User: The target is a DinB-like domain-containing protein from Bacteroidota.

Target sequence: MEPAEIFVQAALKSWNIQLKRADAFFDTISDEGLQQEIAPGKNRLIYLMGHLIAVNDSMTSLFGQGERSFEHLDDAFVKNPDRSGLPMPDAASLREDWRKAKSILTANFAALSPADWMSRHTAMTDEDFAKEPSRNKLSVLLNRTNHMAYHIGQMVLVKGKS

Starting design: QRAAEAREDAQEFVDQFRQAVRAAARSGSDSILVRFMRQFLRAELAQLQRQLQDADEDDDDEVRPSLRWMAREFREMLRVLDEMARRQ

The two are predicted to dock like this:
């Protein structure tokens, strides 16, 4: 197996570890528990759930794999802070969206060859990529993996209060 | 049981990444891939260090040995990748 392919598989393993952690957390916490804030005056767990769905969903378009399924979540969960007065889906809807988003991304990632992972994402121009070829699809995956780990770290601090 | 599953996952992940580092060393992989592997491994090591701090604060003897072992392995692989980067 070529070095790039082996490395892509290791990066995907890292992503799946964080995905498993988030999935386990959401499976164990109640709908009432999702209304808890990570600290007084900070984001609620339900906000972070929608935030993770929407941010991860952006990889569908960044990787050129079609239209995003959850772009409608951006307004409430990405573009605006928690408690902004915007309507939010209930916990049951977000749990369903979480499940669907995982399934979509898993299939999307499986469709990419090692060369695809090393190619530019759609937010990079060809000119920008020629200057910085390490800013590829795999770099986005690494960034999103780290982003998910960051928020999981916030969420597990509330773990014993569910 | 969770400790056994976590240890198995950690061993599999370390083995997989060690294989990538060895393959890169054998093939003389280009500087872009080596730089990317170093960046990735540094991020993973930083996360492990935070997990070790949490385990120390919680006095969690169940996970601590696996986390220490992973951190040691990642530091060794970084040393190899650093040497490869210097030769390029």
């Amino acid at each position: 197996m070529e070095p790039a392919e082996i490395f892509v598989q290791a990066a995907l393993k890292s992503w799946n570890i964080q995905l498993k952690r988030a999935d386990a957390f959401f499976d164990t916490i109640s709908d009432e528990g999702l209304q808890q804030e990570i600290a007084p005056g900070k984001n609620r767990l339900i906000y972070l759930m929608g935030h993770l769905i929407a941010v991860n969903d952006s990889m569908t378009s960044l990787f050129g794999q079609g239209e995003r399924s959850f772009e409608h979540l951006d307004d409430a969960f990405v573009k605006n802070p928690d408690r902004s007065g915007l309507p939010m889906p209930d916990a049951a809807s977000l749990r369903e969206d979480w499940r669907k988003a995982k399934s979509i991304l898993t299939a999307n990632f499986a469709a990419l060859s090692p060369a695809d992972w090393m190619s530019r994402h759609t937010a990079m121009t060809d000119e920008d990529f020629a200057k910085e070829p390490s800013r590829n699809k795999l770099s986005v995956l690494l960034n999103r993996t780290n982003h998910m780990a960051y928020h999981i770290g916030q969420m597990v601090l509330v773990k014993g209060k569910s | 049981q969770r400790a056994a599953e976590a240890r198995e996952d950690a061993q599999e992940f370390v083995d997989q990444f060690r294989q990538a580092v060895r393959a890169a060393a054998r093939s003389g992989s280009d500087s872009i891939l080596v730089r990317f592997m170093r960046q990735f491994l540094r991020a993973e090591l930083a996360q492990l260090q935070r997990q070790l701090q949490d385990a120390d604060e919680d006095d969690d003897d169940e996970v601590r040995p696996s986390l220490r072992w992973m951190a040691r392995e990642f530091r060794e692989m970084l040393r190899v990748l650093d040497e490869m980067a210097r030769r390029q």

How does this 88-residue minibinder sit?

Reply: Two of its helices lie against the target. Binder Phe17, Ala20, Leu33, Phe36, Met37 and Phe40 gather around target Phe7, while binder Asp9 and Glu12 form salt bridges with target Lys20 and Lys13. All structures and binding outcomes here are computed, not measured.

User: The first round puts glutamine in place of Phe13, which rests on target Ala10, Lys13 and Ser14, and asparagine in place of Glu44, which hydrogen-bonds to Ser14. Should binding be worse?

Reply: No, it should be about the same, so the starting design stays. Gln13 meets target Ser14 and Ile17, while Asn44 loses the hydrogen bond. Neither original side chain seems indispensable.

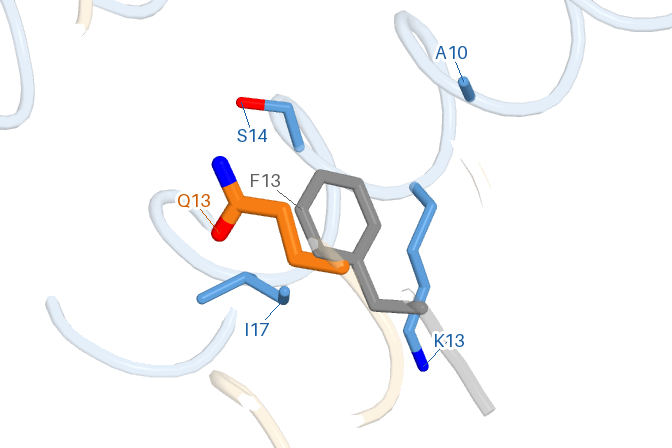
Glutamine in place of Phe13 by target Ala10, Lys13, Ser14 and Ile17, with the old side chain gray, the new orange and target residues blue. Here and below, any dashes link polar atoms that lie close in one sampled model; the discussion ignores those that don't recur across predictions.

User: Does leucine in place of Gln16, which grazes target Ile6, Gln9, Ala10 and Lys13, leave affinity intact?

Reply: Predicted affinity actually increases, making this the best design so far. Leucine settles against target Gln9, Ala10 and Lys13, probably covering their nonpolar portions better than an amide can.

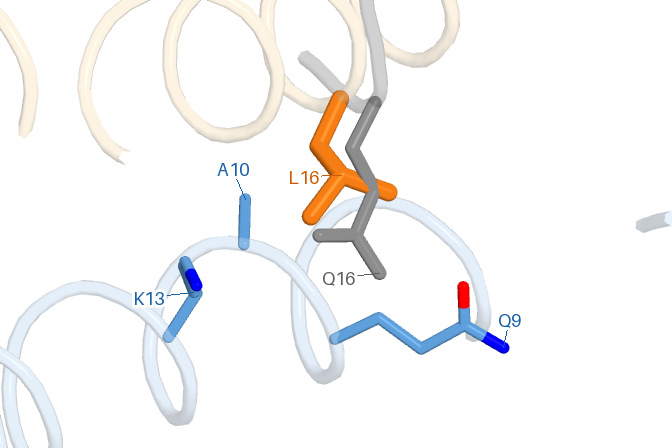
Leucine in place of Gln16, by target Gln9, Ala10 and Lys13.

User: Next comes isoleucine in place of that Leu16, with phenylalanine in place of Ala20, which touches target Ile6 and Phe7. Which way does affinity shift?

Reply: Likely downward, so both are dropped. Ile16 keeps only target Ala10. Phe20 adds target Pro3, but binder Phe17 loses target Phe7. Either isoleucine's shorter reach or the ring's bulk could be responsible.

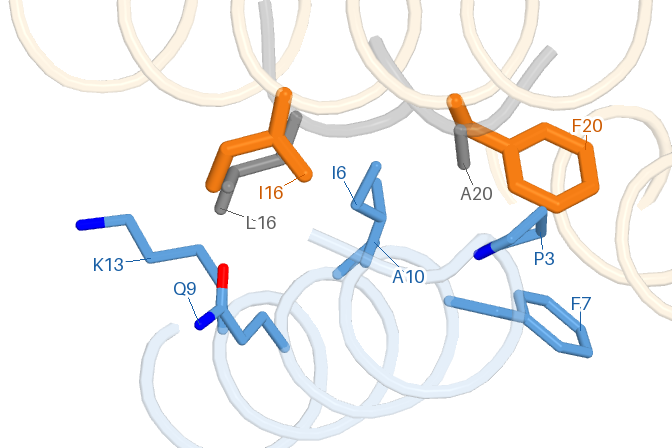
Isoleucine in place of Leu16 and phenylalanine in place of Ala20, by target Ile6, Phe7 and Ala10.

User: Arginine in place of Ala23, which rests on target Pro3: tighter, looser or the same?

Reply: The same, by prediction, so alanine stays. Arginine adds target Ile6 and a hydrogen bond to the Met1 backbone, perhaps worth little at an exposed chain end.

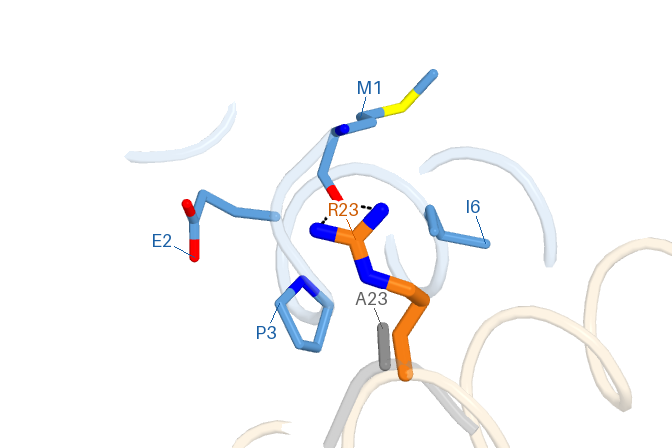
Arginine in place of Ala23, by target Met1, Pro3 and Ile6.

User: Should valine in place of Ile32, which lies against target Pro133, weaken binding?

Reply: No, it should bind better, and valine is kept. It still touches Pro133, and binder Phe36 gains contact with target Leu138. The smaller side chain may let the helix settle closer.

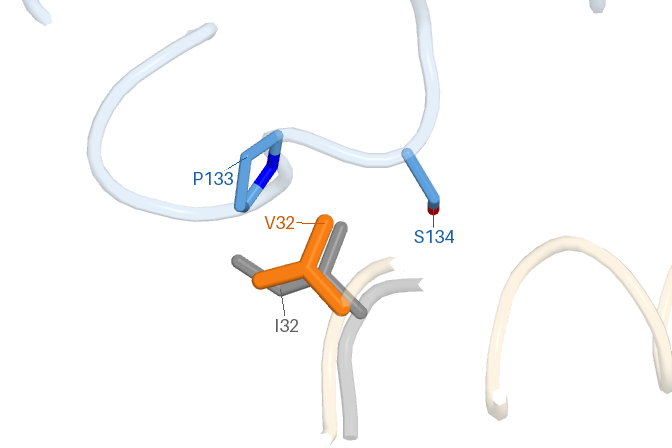
Valine in place of Ile32, by target Pro133 and Ser134.

User: Does affinity survive valine in place of Leu33, which touches target Pro3 and Ala4?

Reply: Predicted affinity drops, so leucine stays. Valine keeps both neighbors, but binder Gln47 loses target Ala149 and binder Met37 picks up target Pro3. The shorter side chain may alter how the helix sits.

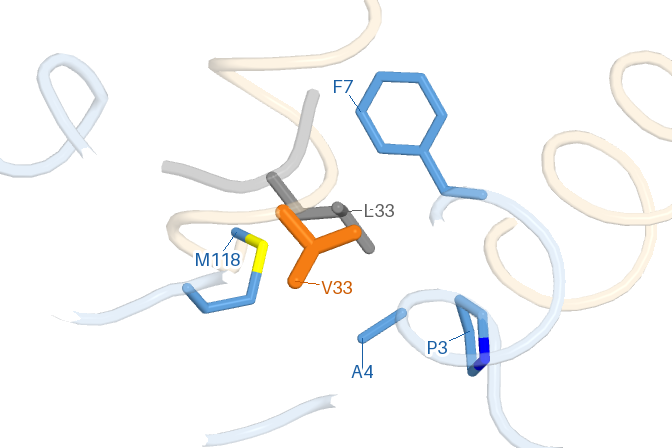
Valine in place of Leu33, by target Pro3, Ala4 and Phe7.

User: Now take valine in place of Ala20, against target Ile6 and Phe7, and arginine in place of Glu44, now skimming target Ser14 and Asn146. Which direction?

Reply: Likely steeply downward, and both are discarded. No reliable binding arrangement emerges, so contacts cannot explain it. Crowding at 20 and charge reversal at 44 are both plausible.

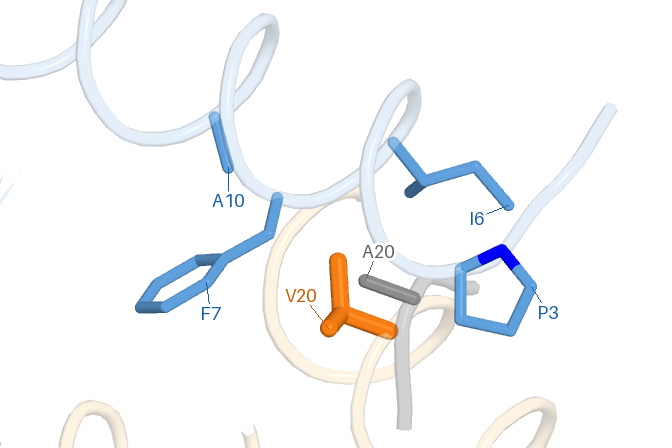
Valine in place of Ala20, by target Pro3, Ile6, Phe7 and Ala10.

User: What is the verdict on tyrosine in place of Glu12, which forms a salt bridge with target Lys13?

Reply: Much looser in the prediction, so glutamate stays. Tyrosine touches Lys13 but cannot pair with its charge, and binder Asp9 stops lying against that lysine. The salt bridge probably matters greatly.

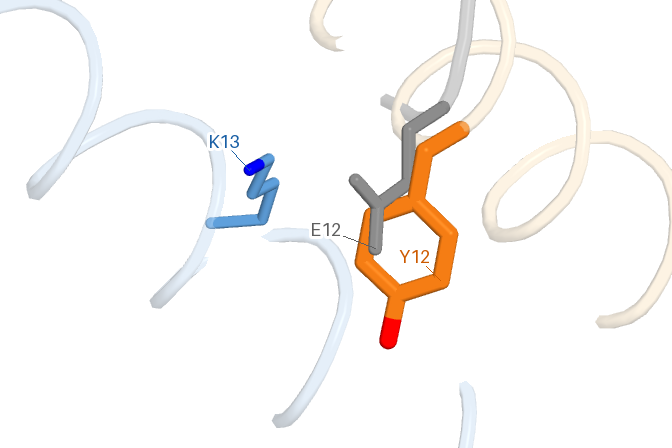
Tyrosine in place of Glu12, by target Lys13.

User: This round has phenylalanine in place of Arg2, which grazes target Ala24 and Thr28, and tyrosine in place of Asp9, which pairs with target Lys13 and Lys20. It also has tryptophan in place of Phe17, on target Phe7 and Ala10, and isoleucine in place of Ala23, on target Pro3. Should binding be worse?

Reply: Yes, it should be far worse, and none is kept. The binder sits differently, with Phe2 on target Leu157 and Tyr9 by target Arg21, Ile152 and Val156. Lost salt bridges and added bulk may both contribute.

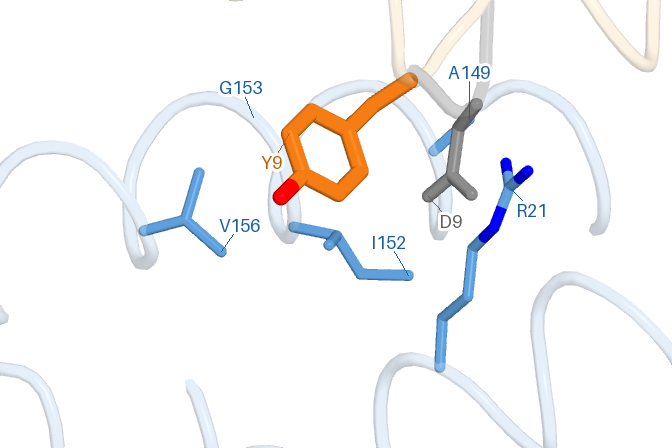
Tyrosine in place of Asp9, with the old binder laid onto the new pose, by target Arg21, Ile152 and Val156.

User: Does glutamate in place of Asp9, which touches target Ile17 besides pairing with both lysines, preserve affinity?

Reply: No, predicted affinity falls, so aspartate stays. Glutamate pairs only with target Lys20, and binder Glu12 and Leu16 no longer nestle against target Lys13. Length seems to matter as well as charge.

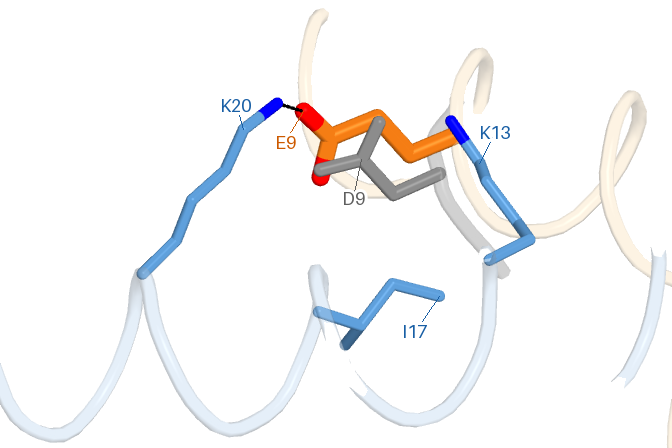
Glutamate in place of Asp9, by target Lys13, Ile17 and Lys20.

User: Which way does affinity go with glutamine in place of both Phe17, on target Phe7 and Ala10, and Ala24, which brushes target Pro3?

Reply: Likely downward, so neither is kept. The glutamines touch those same residues, but binder Phe36 loses target Met118 and Asn136. Polar amides may suit this nonpolar patch poorly.

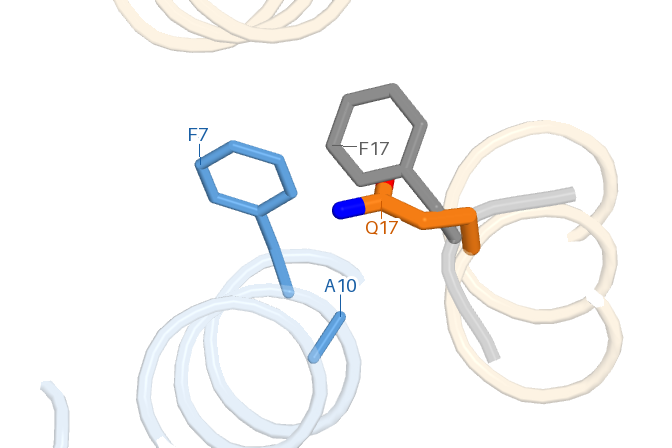
Glutamine in place of Phe17, by target Phe7 and Ala10.

User: And the verdict on leucine in place of that same Phe17, with arginine in place of Gln19, which grazes target Ile6?

Reply: Tighter, as modeled, and both carry forward. Leu17 retains target Phe7 and Ala10, while Arg19 only skims target Met1 and Ile6. A compact hydrophobic residue may fit 17 best, though neither substitution is tried alone.

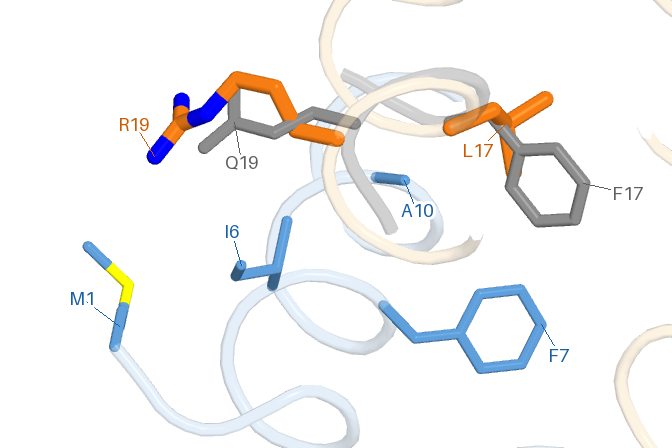
Leucine in place of Phe17 and arginine in place of Gln19, by target Met1, Ile6, Phe7 and Ala10.

User: Should tryptophan in place of Arg7, which has no lasting target contact, bind worse than the best design so far?

Reply: No, it should be about the same, and arginine stays. Tryptophan also finds no steady partner, which probably explains the indifference.

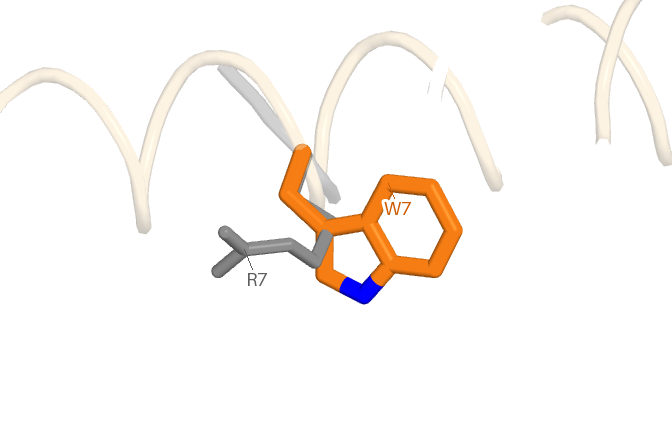
Tryptophan in place of Arg7, with no target residue close enough to draw.

User: Now we have leucine in place of Ala24, on target Pro3, and methionine in place of Phe36, on target Phe7, Ser134, Leu138, Ser139 and Leu142. With them come glutamate in place of Gln47 and arginine in place of Gln51, where neither glutamine steadily touches the target. Is affinity intact?

Reply: It is predicted to increase, and all four are kept. Leu24 holds target Pro3, and Met36 trades target Leu142 for Met118 and Asn136. Glu47 reaches target Ala149, and Arg51 meets target Arg21 despite their like charges. Broader contact may explain the gain, but no single substitution can be credited.

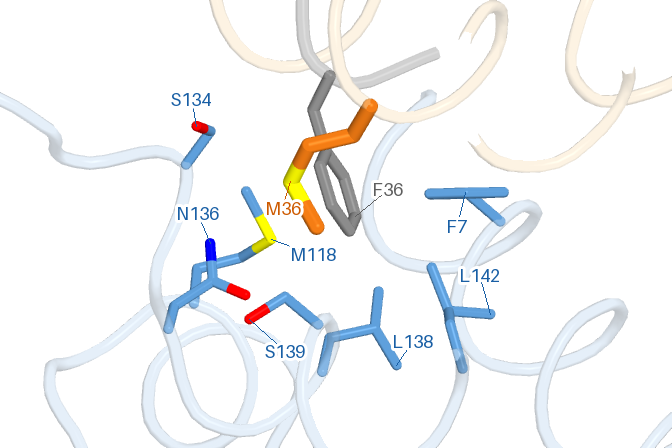
Methionine in place of Phe36, by target Phe7, Met118, Asn136, Leu138 and Leu142.

User: Which way does arginine in place of Asp54, now resting on target Leu157, move affinity?

Reply: Likely neither way, so aspartate stays. Arginine keeps Leu157 and hydrogen-bonds to the target Val156 backbone, perhaps too exposed a bond to help.

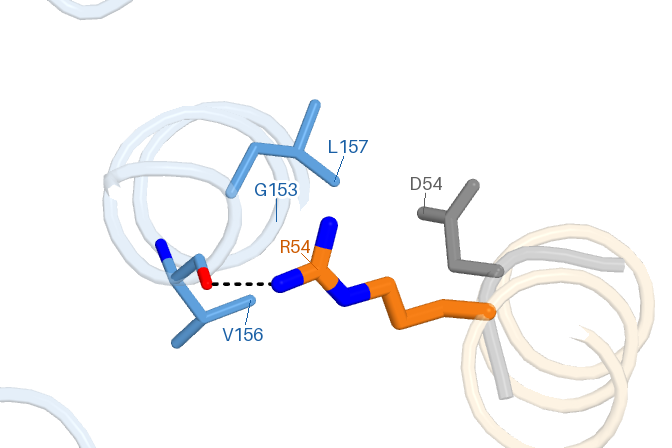
Arginine in place of Asp54, by target Val156 and Leu157.

User: Isoleucine in place of Val21, which has no steady target contact: tighter, looser or the same?

Reply: Predicted to be the same, so valine stays. Isoleucine does not engage the target either, so its extra carbon probably adds nothing.

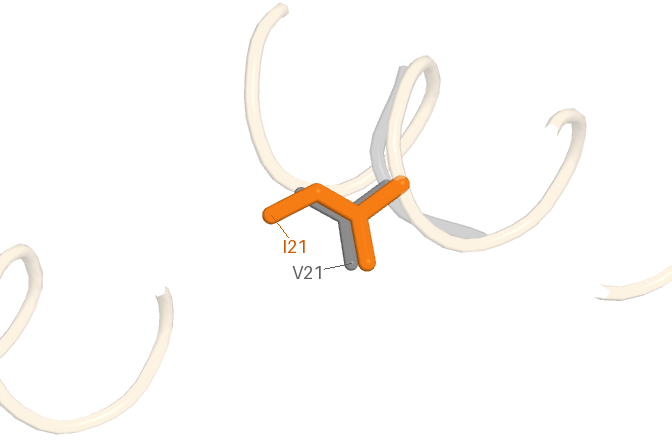
Isoleucine in place of Val21, with no target residue near enough to show.

User: Which design is best overall, and what does this target want?

Reply: The best carries Leu16, Leu17, Arg19, Leu24, Val32, Met36, Glu47 and Arg51. It is predicted to bind far better than the start, with a confidently modeled interface.

Final design: QRAAEAREDAQEFVDLLRRAVRALARSGSDSVLVRMMRQFLRAELAELQRRLQDADEDDDDEVRPSLRWMAREFREMLRVLDEMARRQ

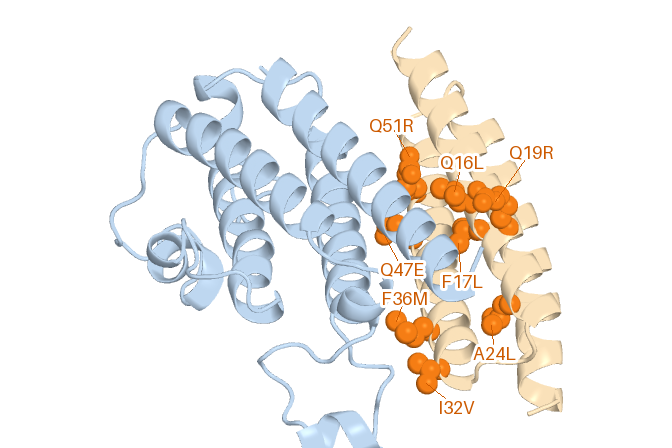
The final complex, with the target pale blue, the binder pale orange and side chains differing from the start as orange spheres.

The predictions favor hydrophobic coverage around target Phe7 and Ala10, supplied by binder Leu16, Leu17, Ala20, Leu33, Met36, Met37 and Phe40, with valine at 32 against target Pro133. They also favor aspartate at binder position 9 and glutamate at 12, pairing with target Lys13 and, for the aspartate, Lys20.

They disfavor lengthening Asp9, removing the charge at 12 or shortening Leu33. Enlarging Ala20 and putting glutamine or tryptophan at 17 also look unfavorable, though these appear only alongside other substitutions. Extra hydrogen bonds at the rim, from 23 or 54, bring no predicted gain.